The target was a DUF2190 domain-containing protein.

Target sequence: MSVSYEGIGQWAATFACGGVREGQVVKVSANGTVSGCEEGDRFCGMALAVSRDGTACTVALGGMVTAAYSGGTEPAAGWINLAADGNGGVAVVSAGGRSCLAVDVDSAARTVTFVL

Starting antibody Fv, numbered sequentially along each chain: VH: QVQLVQSGAEVKKPGSSVKVSCKASGGDLDNLRISWVRQAPGQGLEWMGWIKINNGTANYAQKFQGRVIITADESSNTAYMELNSLKSEDTAVYYCAKDSFVYDDYYPGGNVRFFDIWGQGTMVTVSS VL: DIVLTQTPLSLPVSLGDQASISCRSSQSLLEIFNKNQFHWYLQKPGQSPKLLIYKVSERFSGVPDRFSGSGSGTDFTLKISRVEAEDLGVYFCSQKESPSSVTFGAGTKLELK

Here is the predicted structure of the unmutated complex.
Amino acid sequence: MSVSYEGIGQWAATFACGGVREGQVVKVSANGTVSGCEEGDRFCGMALAVSRDGTACTVALGGMVTAAYSGGTEPAAGWINLAADGNGGVAVVSAGGRSCLAVDVDSAARTVTFVL
Amino acid sequence: QVQLVQSGAEVKKPGSSVKVSCKASGGDLDNLRISWVRQAPGQGLEWMGWIKINNGTANYAQKFQGRVIITADESSNTAYMELNSLKSEDTAVYYCAKDSFVYDDYYPGGNVRFFDIWGQGTMVTVSS
Amino acid sequence: DIVLTQTPLSLPVSLGDQASISCRSSQSLLEIFNKNQFHWYLQKPGQSPKLLIYKVSERFSGVPDRFSGSGSGTDFTLKISRVEAEDLGVYFCSQKESPSSVTFGAGTKLELK
């Protein structure tokens, strides 16, 4: 099966940042600024690109993204609650977090594709 | 320094529910995370779940999924644990604990978490 | 789920004895990237548990140096070089595998002979 999620309907913006890596979920930490998340944080989006000096990043705020997942609960396709896992990815949570539509789960790669 | 004060002891009938409160005060209450741990008489410790006070995100131990609801009131820095469909086996002291961490500097090692401050415990007795 | 097995369940001692408590995990705790989510707690009679040792071997604030923790993989040990009366109680090992999985050993009761 071959499915592409790239680029369709994605909204991104540039933020100031520090210590953020591409592909990790982030949160707004101050005006115009994002930071990495602790376990259980409600993320605002995913860092798509980080400037060479590490002081700015492009963050996906809407559309589909693919994140690494961890935790004991396997994500399922459909509506699930996701929060940051503290390692740059996401985990399924019992309450709170973000209600996200998961459209693809790759258990071998441990990634989930969902709508922001 | 953070302190956790729990609500008083409760006596409940089988099939009912209990809601135990845990109020945090003092110290740095930013990003406060509370875990609930119970201890049946003469038994060991059993983790039930955690909650982040500021955003309501919670995770439950699989054993309690469907019976426990952990909530918070950020304005009062209070966490709540509600356990439904009580059985005699649920007779225990219920503790809340500050779920704290230290940074382990190595990505992707993340945070090391532990329970450094505990409430006084709330005895819940389930009897006919 | 990871199961923590503590031995012995009861450890009778005389004051001044050296004591050793074991905790074995059912799976190797992941040592890559220093993910040591392994800790020891002490619960004295009539009290709430208190953190004693975190990250396998680090003494928490205020814990005397007669306590030491060690171990790796599946086998972890807490040692008390000279037991004092204030050390009596139940010792629990613990680990966190995931955001939804924290487990404790069954406890080891340190008590006078």
């Amino acid at each position: 099966m071959s499915v592409s999620y790239e680029g369709i309907g994605q909204w991104a913006a540039t933020f100031a940042c520090g210590g953020v890596r591409e592909g990790q979920v982030v949160k707004v930490s101050a005006n115009g600024t994002v930071s990495g998340c602790e376990e259980g944080d409600r993320f605002c989006g995913m860092a798509l690109a980080v400037s060479r000096d590490g002081t700015a990043c492009t963050v996906a705020l809407g559309g589909m993204v693919t994140a690494a997942y961890s935790g004991g609960t396997e994500p399922a396709a459909g509506w699930i609650n996701l929060a940051a896992d503290g390692n740059g990815g996401v985990a399924v949570v019992s309450a709170g977090g973000r209600s996200c539509l998961a459209v693809d789960v790759d258990s071998a790669a441990r990634t989930v594709t969902f709508v922001l | 320094q953070v302190q956790l004060v729990q609500s008083g002891a409760e006596v409940k009938k089988p099939g009912s529910s209990v809601k135990v409160s845990c109020k945090a005060s003092g110290g740095d209450l930013d990003n406060l995370r509370i875990s609930w741990v119970r201890q049946a008489p003469g038994q060991g410790l059993e983790w039930m779940g955690w909650i982040k006070i500021n955003n309501g995100t919670a995770n439950y131990a699989q054993k309690f999924q469907g019976r426990v609801i952990i909530t918070a009131d950020e304005s009062s820095n209070t966490a709540y644990m509600e356990l439904n469909s009580l059985k005699s086996e649920d007779t225990a002291v219920y503790y809340c604990a500050k779920d704290s961490f230290v940074y382990d500097d190595y990505y992707p090692g993340g945070n090391v978490r532990f329970f450094d401050i505990w409430g006084q415990g709330t005895m819940v007795t389930v009897s006919s | 789920d990871i199961v923590l097995t503590q031995t012995p369940l009861s450890l009778p001692v005389s004051l001044g004895d050296q004591a050793s408590i074991s905790c074995r995990s059912s799976q190797s705790l992941l040592e890559i990237f220093n993910k040591n989510q392994f800790h020891w707690y002490l619960q004295k009679p009539g009290q709430s548990p208190k953190l004693l040792i975190y990250k396998v071997s680090e003494r928490f604030s205020g814990v005397p140096d007669r306590f030491s923790g060690s171990g790796s993989g599946t086998d972890f040990t807490l040692k008390i070089s000279r037991v004092e009366a204030e050390d009596l109680g139940v010792y629990f090992c613990s680990q966190k595998e995931s955001p939804s999985s924290v487990t404790f050993g069954a406890g080891t009761k340190l008590e006078l002979k």

All structures and effects described here came from comparing computer predictions of the complex, and none was measured.

The first step made two swaps, VH phenylalanine 101 to alanine and VL serine 100 to glutamate. Phe101, in CDR-H3, had rested against the target's Glu38, while Ser100, in CDR-L3, had grazed its Gly72 and Thr73. The prediction placed the pair about level with the parent sequence, which was retained. Ala101 made no lasting contact, and Glu100 hydrogen-bonded to the Gly72 backbone. Either both swaps mattered little or their effects cancelled.

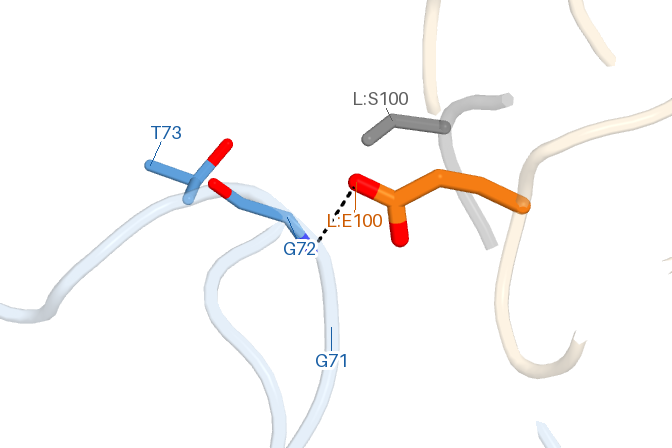
VL serine 100 to glutamate near the target's Gly71, Gly72 and Thr73, with the old side chain gray, the new one orange and target residues blue. The close-ups each come from a single predicted structure, whose polar contacts are dashed; the text follows the consensus of the predictions, so the two can differ.

The next swap was VH asparagine 55 to threonine, in CDR-H2, where the asparagine had hydrogen-bonded to the backbone of the target's Gly40. Upon this change, the modelled complex formed far less readily, and the swap was dropped. No reliable binding arrangement emerged. The shorter, branched threonine probably could not reach the same backbone partner.

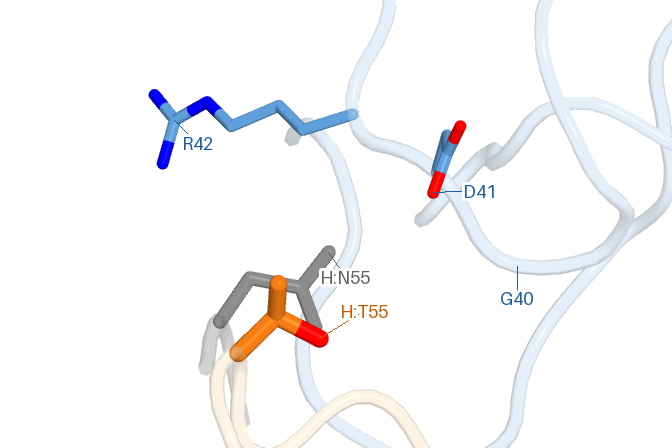
VH asparagine 55 to threonine, with the target's Gly40, Asp41 and Arg42.

In CDR-H3, VH glycine 110 to phenylalanine was combined with VH asparagine 111 to leucine. Gly110 had brushed the target's Gly86 and Asn87, and Asn111 its Glu38. The variant was expected to bind far more weakly than the parent sequence and was set aside. Its position on the target was uncertain. Two hydrophobic side chains may have suited this polar patch poorly, though neither could be blamed individually.

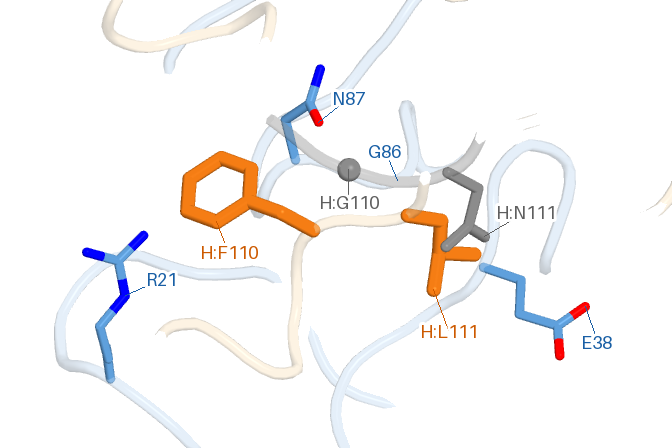
VH glycine 110 to phenylalanine and asparagine 111 to leucine, with the target's Arg21, Glu38, Gly86 and Asn87.

VH tyrosine 103 to phenylalanine removed a hydroxyl from a CDR-H3 residue that had no consistent contact with the target. The computed result was a large loss of binding, so tyrosine stayed. The variant could not be placed with confidence, and the contacts offered no explanation.

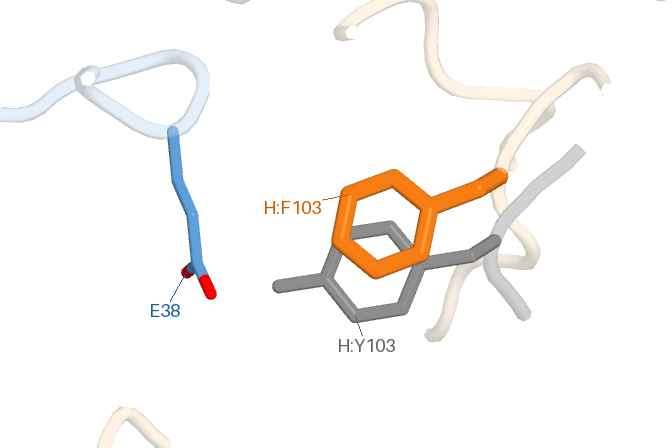
VH tyrosine 103 to phenylalanine, with the target's Glu38.

VH asparagine 59 to serine altered a CDR-H2 residue that had lain against the target's Val93 and hydrogen-bonded to both the backbone and side chain of its Ser94. Predicted binding went sharply down, and the swap was discarded. No dependable model of the complex resulted. Serine, though polar, was probably too small to do all that the amide had done.

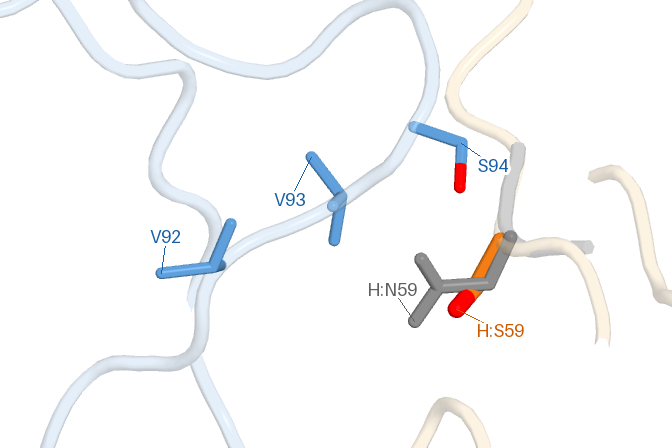
VH asparagine 59 to serine, with the target's Val92, Val93 and Ser94.

Next door came VH alanine 58 to leucine. The alanine had formed backbone-to-backbone hydrogen bonds with the target's Ser94 and Ala95. Modelling put the variant far below the parent sequence, which stood. How it would sit on the target was unresolved. Leucine offers the same backbone groups, so its bulk may have disturbed the close approach that such pairing requires.

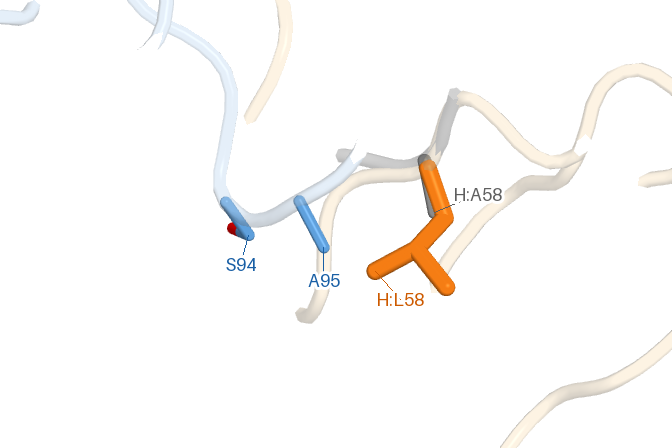
VH alanine 58 to leucine, with the target's Ser94 and Ala95.

In CDR-H1, VH arginine 33 to asparagine replaced a residue that had formed a salt bridge with the target's Glu39. With this swap, the predicted complex formed more readily, and the variant became the parent sequence. Asn33 hydrogen-bonded to the Glu39 backbone, as did VH Lys52, while VH Asn111 bonded to the backbone of the target's Gly86. VH Asp99 also came near the like-charged Glu39. Removing the broad guanidinium group may have let the target's loop settle closer, outweighing the lost salt bridge.

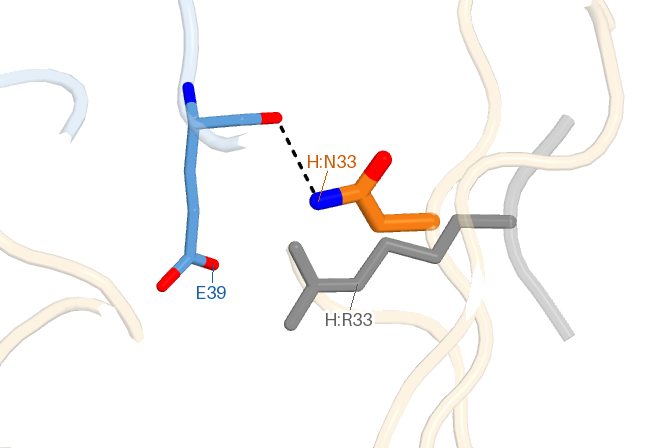
VH arginine 33 to asparagine, with the target's Glu39.

The following step was VH tryptophan 50 to arginine, in CDR-H2, where the ring had lain against the target's Glu39 and Gly40. The variant was predicted to bind much more weakly and was not kept. It found no convincing placement. Glycine leaves the backbone exposed to a flat ring, a fit that a flexible arginine probably could not reproduce, even with an acid nearby.

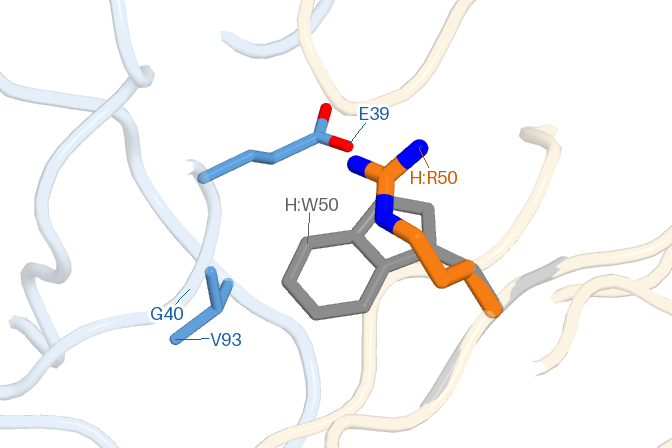
VH tryptophan 50 to arginine, laid onto the parent's pose, with the target's Glu39, Gly40 and Val93.

VH lysine 52 to asparagine changed another CDR-H2 residue. The lysine had hydrogen-bonded to the target's Glu39 backbone, pressed against Gly40 and Asp41, and formed a salt bridge with Asp41. The calculation showed a large loss of binding, and lysine remained. The variant's orientation was unreliable. Asparagine presumably lacked both the reach and the charge for this acidic loop.

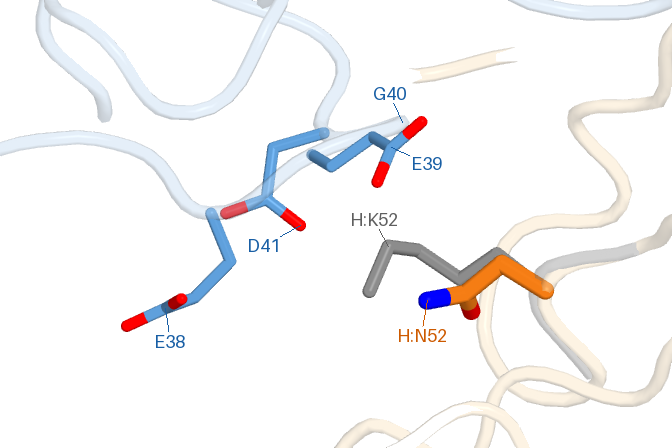
VH lysine 52 to asparagine, with the target's Glu38, Glu39, Gly40 and Asp41.

In CDR-L1, VL lysine 35 to valine replaced a residue that had only skimmed the target's Asn87. Predicted binding was essentially flat, and the parent sequence was kept. Val35 made no persistent contact, and VH Asn33 lost its bond to the target's Glu39 backbone. The lysine apparently contributed little from the edge of the site.

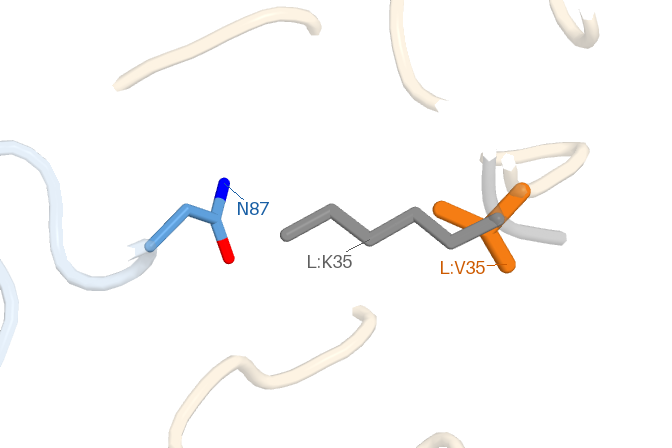
VL lysine 35 to valine, with the target's Asn87.

VL proline 99 to asparagine came next, in CDR-L3, where the proline had nestled against the target's Glu39 and Ala91. The prediction ranked it below the parent sequence, so proline stayed. Asn99 touched the target's Gly72 instead. VH Asn111 lost hydrogen bonds to the target's Gly86 and Asn87, and VH Asp99 no longer approached Glu39. The rigid ring had probably helped seat the target against both chains.

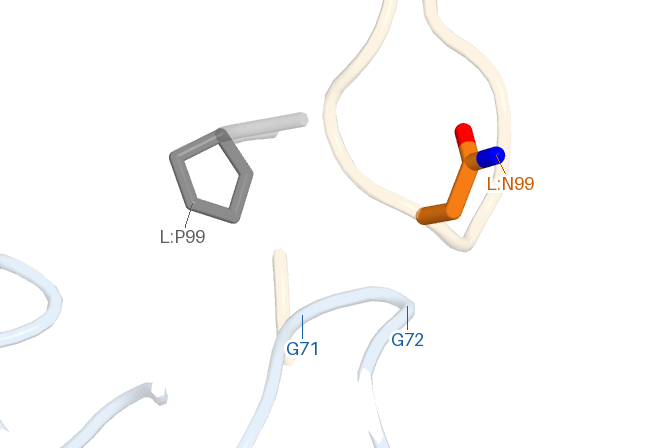
VL proline 99 to asparagine, with the old binder laid onto the new pose near the target's Gly71 and Gly72.

VH lysine 52 to tyrosine was then paired with VL proline 99 to glycine. The lysine had engaged the target's Glu39, Gly40 and Asp41, and the proline its Glu39 and Ala91. The modelled complex formed far less readily, and neither swap was kept. No trustworthy arrangement was found. Losing the charge or the rigid ring could each have contributed, but this step did not separate them.

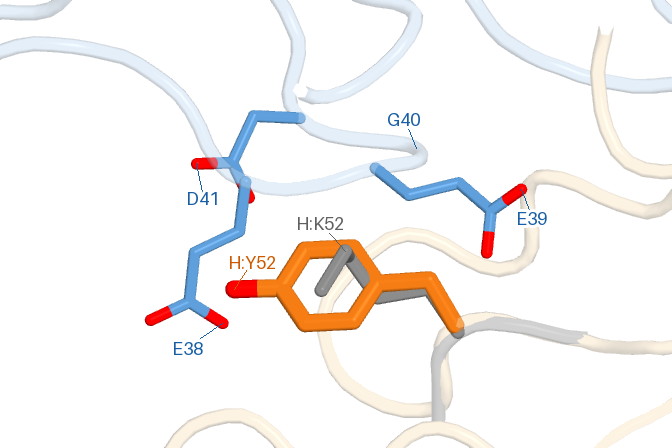
VH lysine 52 to tyrosine, laid onto the parent's pose, with the target's Glu38, Glu39, Gly40 and Asp41.

VL serine 100 to arginine replaced a residue that by then hydrogen-bonded to the target's Gly72 backbone. Much weaker binding was expected of this variant, which was dropped. Its placement remained in doubt. Since glutamate had been tolerated here in an earlier pair of swaps, arginine's greater length or positive charge may have been the difficulty.

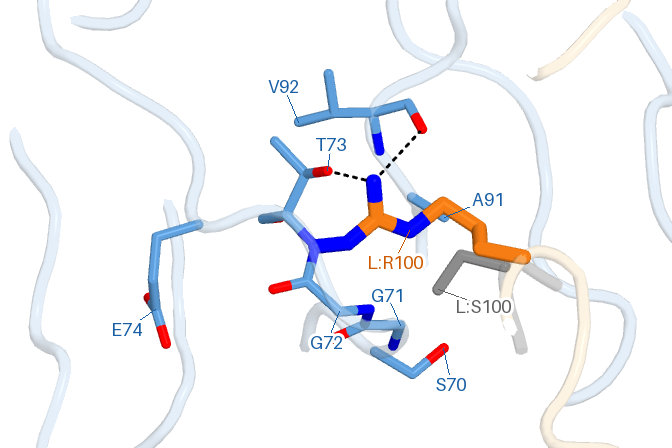
VL serine 100 to arginine, with the target's Ser70 through Glu74, Ala91 and Val92.

Another step joined VH glycine 110 to arginine with VL phenylalanine 33 to tyrosine. Gly110 had lightly touched the target's Asn87, while Phe33, in CDR-L1, had no regular contact. The computed result was a gain in binding, and both swaps entered the parent sequence. Both new side chains lay against Asn87, and Arg110 also hydrogen-bonded to it. VH Asn111 traded its bonds to the target's Gly86 and Asn87 for one to the Glu39 backbone, while leaning on Gly86. Fuller, polar coverage of Asn87 probably helped, though the credit could not be divided.

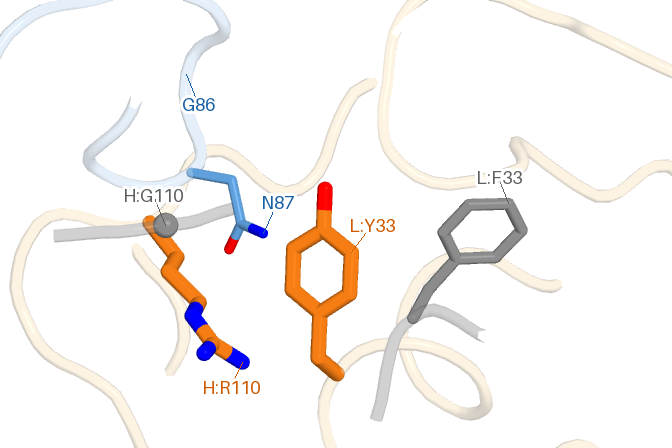
VH glycine 110 to arginine and VL phenylalanine 33 to tyrosine, with the target's Gly86 and Asn87.

VH asparagine 33 to lysine revisited the CDR-H1 residue that had bonded to the target's Glu39 backbone. Predicted binding went up, and the swap was carried forward. Lys33 lay along Glu39 and formed a salt bridge with it, and VL Ser98 met the target's Gly71. VH Asn31 lost hydrogen bonds to the target's Glu38 and Asp41, and VH Lys52 lost its bond to the Glu39 backbone. Lysine may have supplied charge without arginine's breadth, although the two were never compared in the same background.

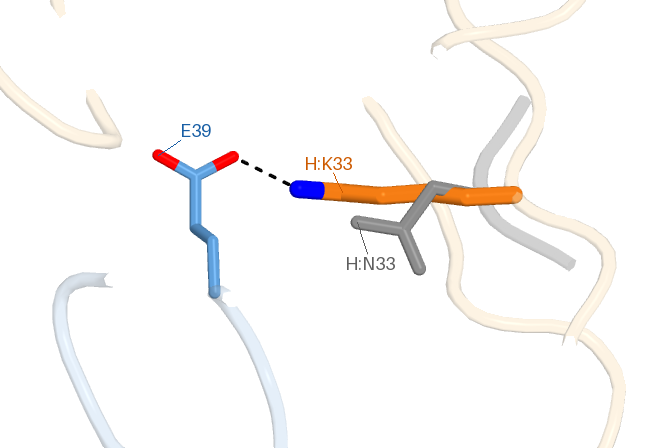
VH asparagine 33 to lysine, with the target's Glu39.

VH asparagine 55 to threonine was tried in this newer background, where the asparagine still bonded to the target's Gly40 backbone. Modelling placed it below the parent sequence, less severely than before, and it was not adopted. Thr55 held no stable contact. VH Trp50 reached the target's Val93, but VH Lys52 no longer pressed against its Asp41. Threonine again seemed too short, with the gains made elsewhere perhaps cushioning the loss.

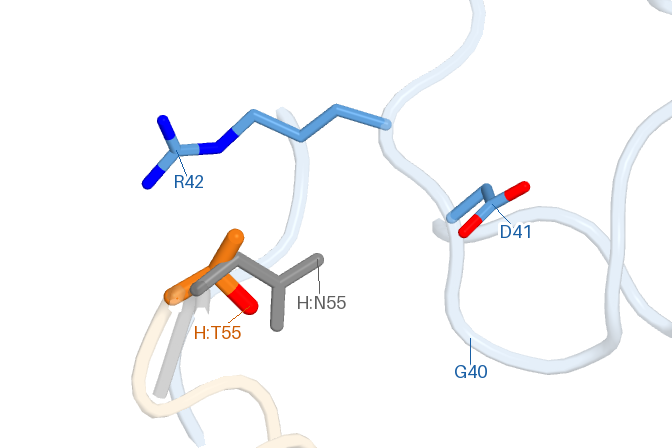
VH asparagine 55 to threonine, with the target's Gly40, Asp41 and Arg42.

The best design therefore carried VH arginine 33 to lysine, VH glycine 110 to arginine and VL phenylalanine 33 to tyrosine. It was predicted to bind far better than the starting antibody, with a confidently modelled interface.

Final sequence: VH: QVQLVQSGAEVKKPGSSVKVSCKASGGDLDNLKISWVRQAPGQGLEWMGWIKINNGTANYAQKFQGRVIITADESSNTAYMELNSLKSEDTAVYYCAKDSFVYDDYYPGRNVRFFDIWGQGTMVTVSS VL: DIVLTQTPLSLPVSLGDQASISCRSSQSLLEIYNKNQFHWYLQKPGQSPKLLIYKVSERFSGVPDRFSGSGSGTDFTLKISRVEAEDLGVYFCSQKESPSSVTFGAGTKLELK

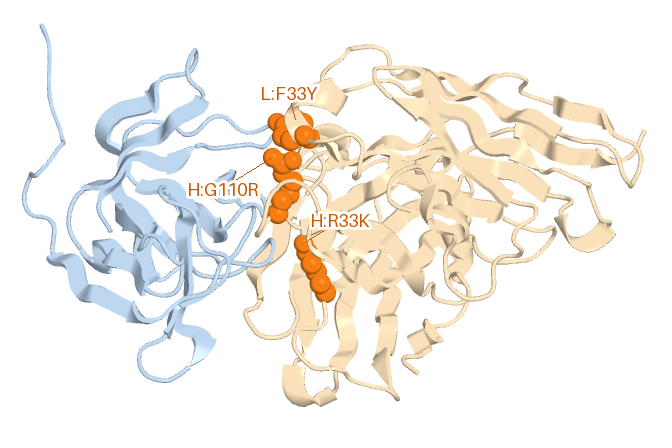
The whole final complex, with the target pale blue, the binder pale orange and side chains that differ from the start as orange spheres.

The predictions favored positive charge in the right places around the target's acidic Glu38 to Asp41 loop. VH Lys33, VH Arg113 and VL Lys96 paired with Glu39, and VH Lys52 with Glu38 and Asp41. Shape mattered alongside charge, with the flat ring of VH Trp50, the amide of VH Asn55 and the rigid VL Pro99 all preferred to their replacements.

At the target's Val93 to Ala95, the models favored a small VH Ala58 for backbone pairing and VH Asn59 for hydrogen bonding. At its Gly86 and Asn87, they favored polar partners in VH Arg110 and Asn111. VL Tyr33 arrived with Arg110, but its own contact was not evident in the final model.

The predictions argued against shortening VH 52, 55 or 59, enlarging VH 58, making VH 110 and 111 both hydrophobic, and putting arginine at VH 50 or VL 100. They also favored keeping VH Tyr103, a reminder that a residue could matter without any steady hold on the target.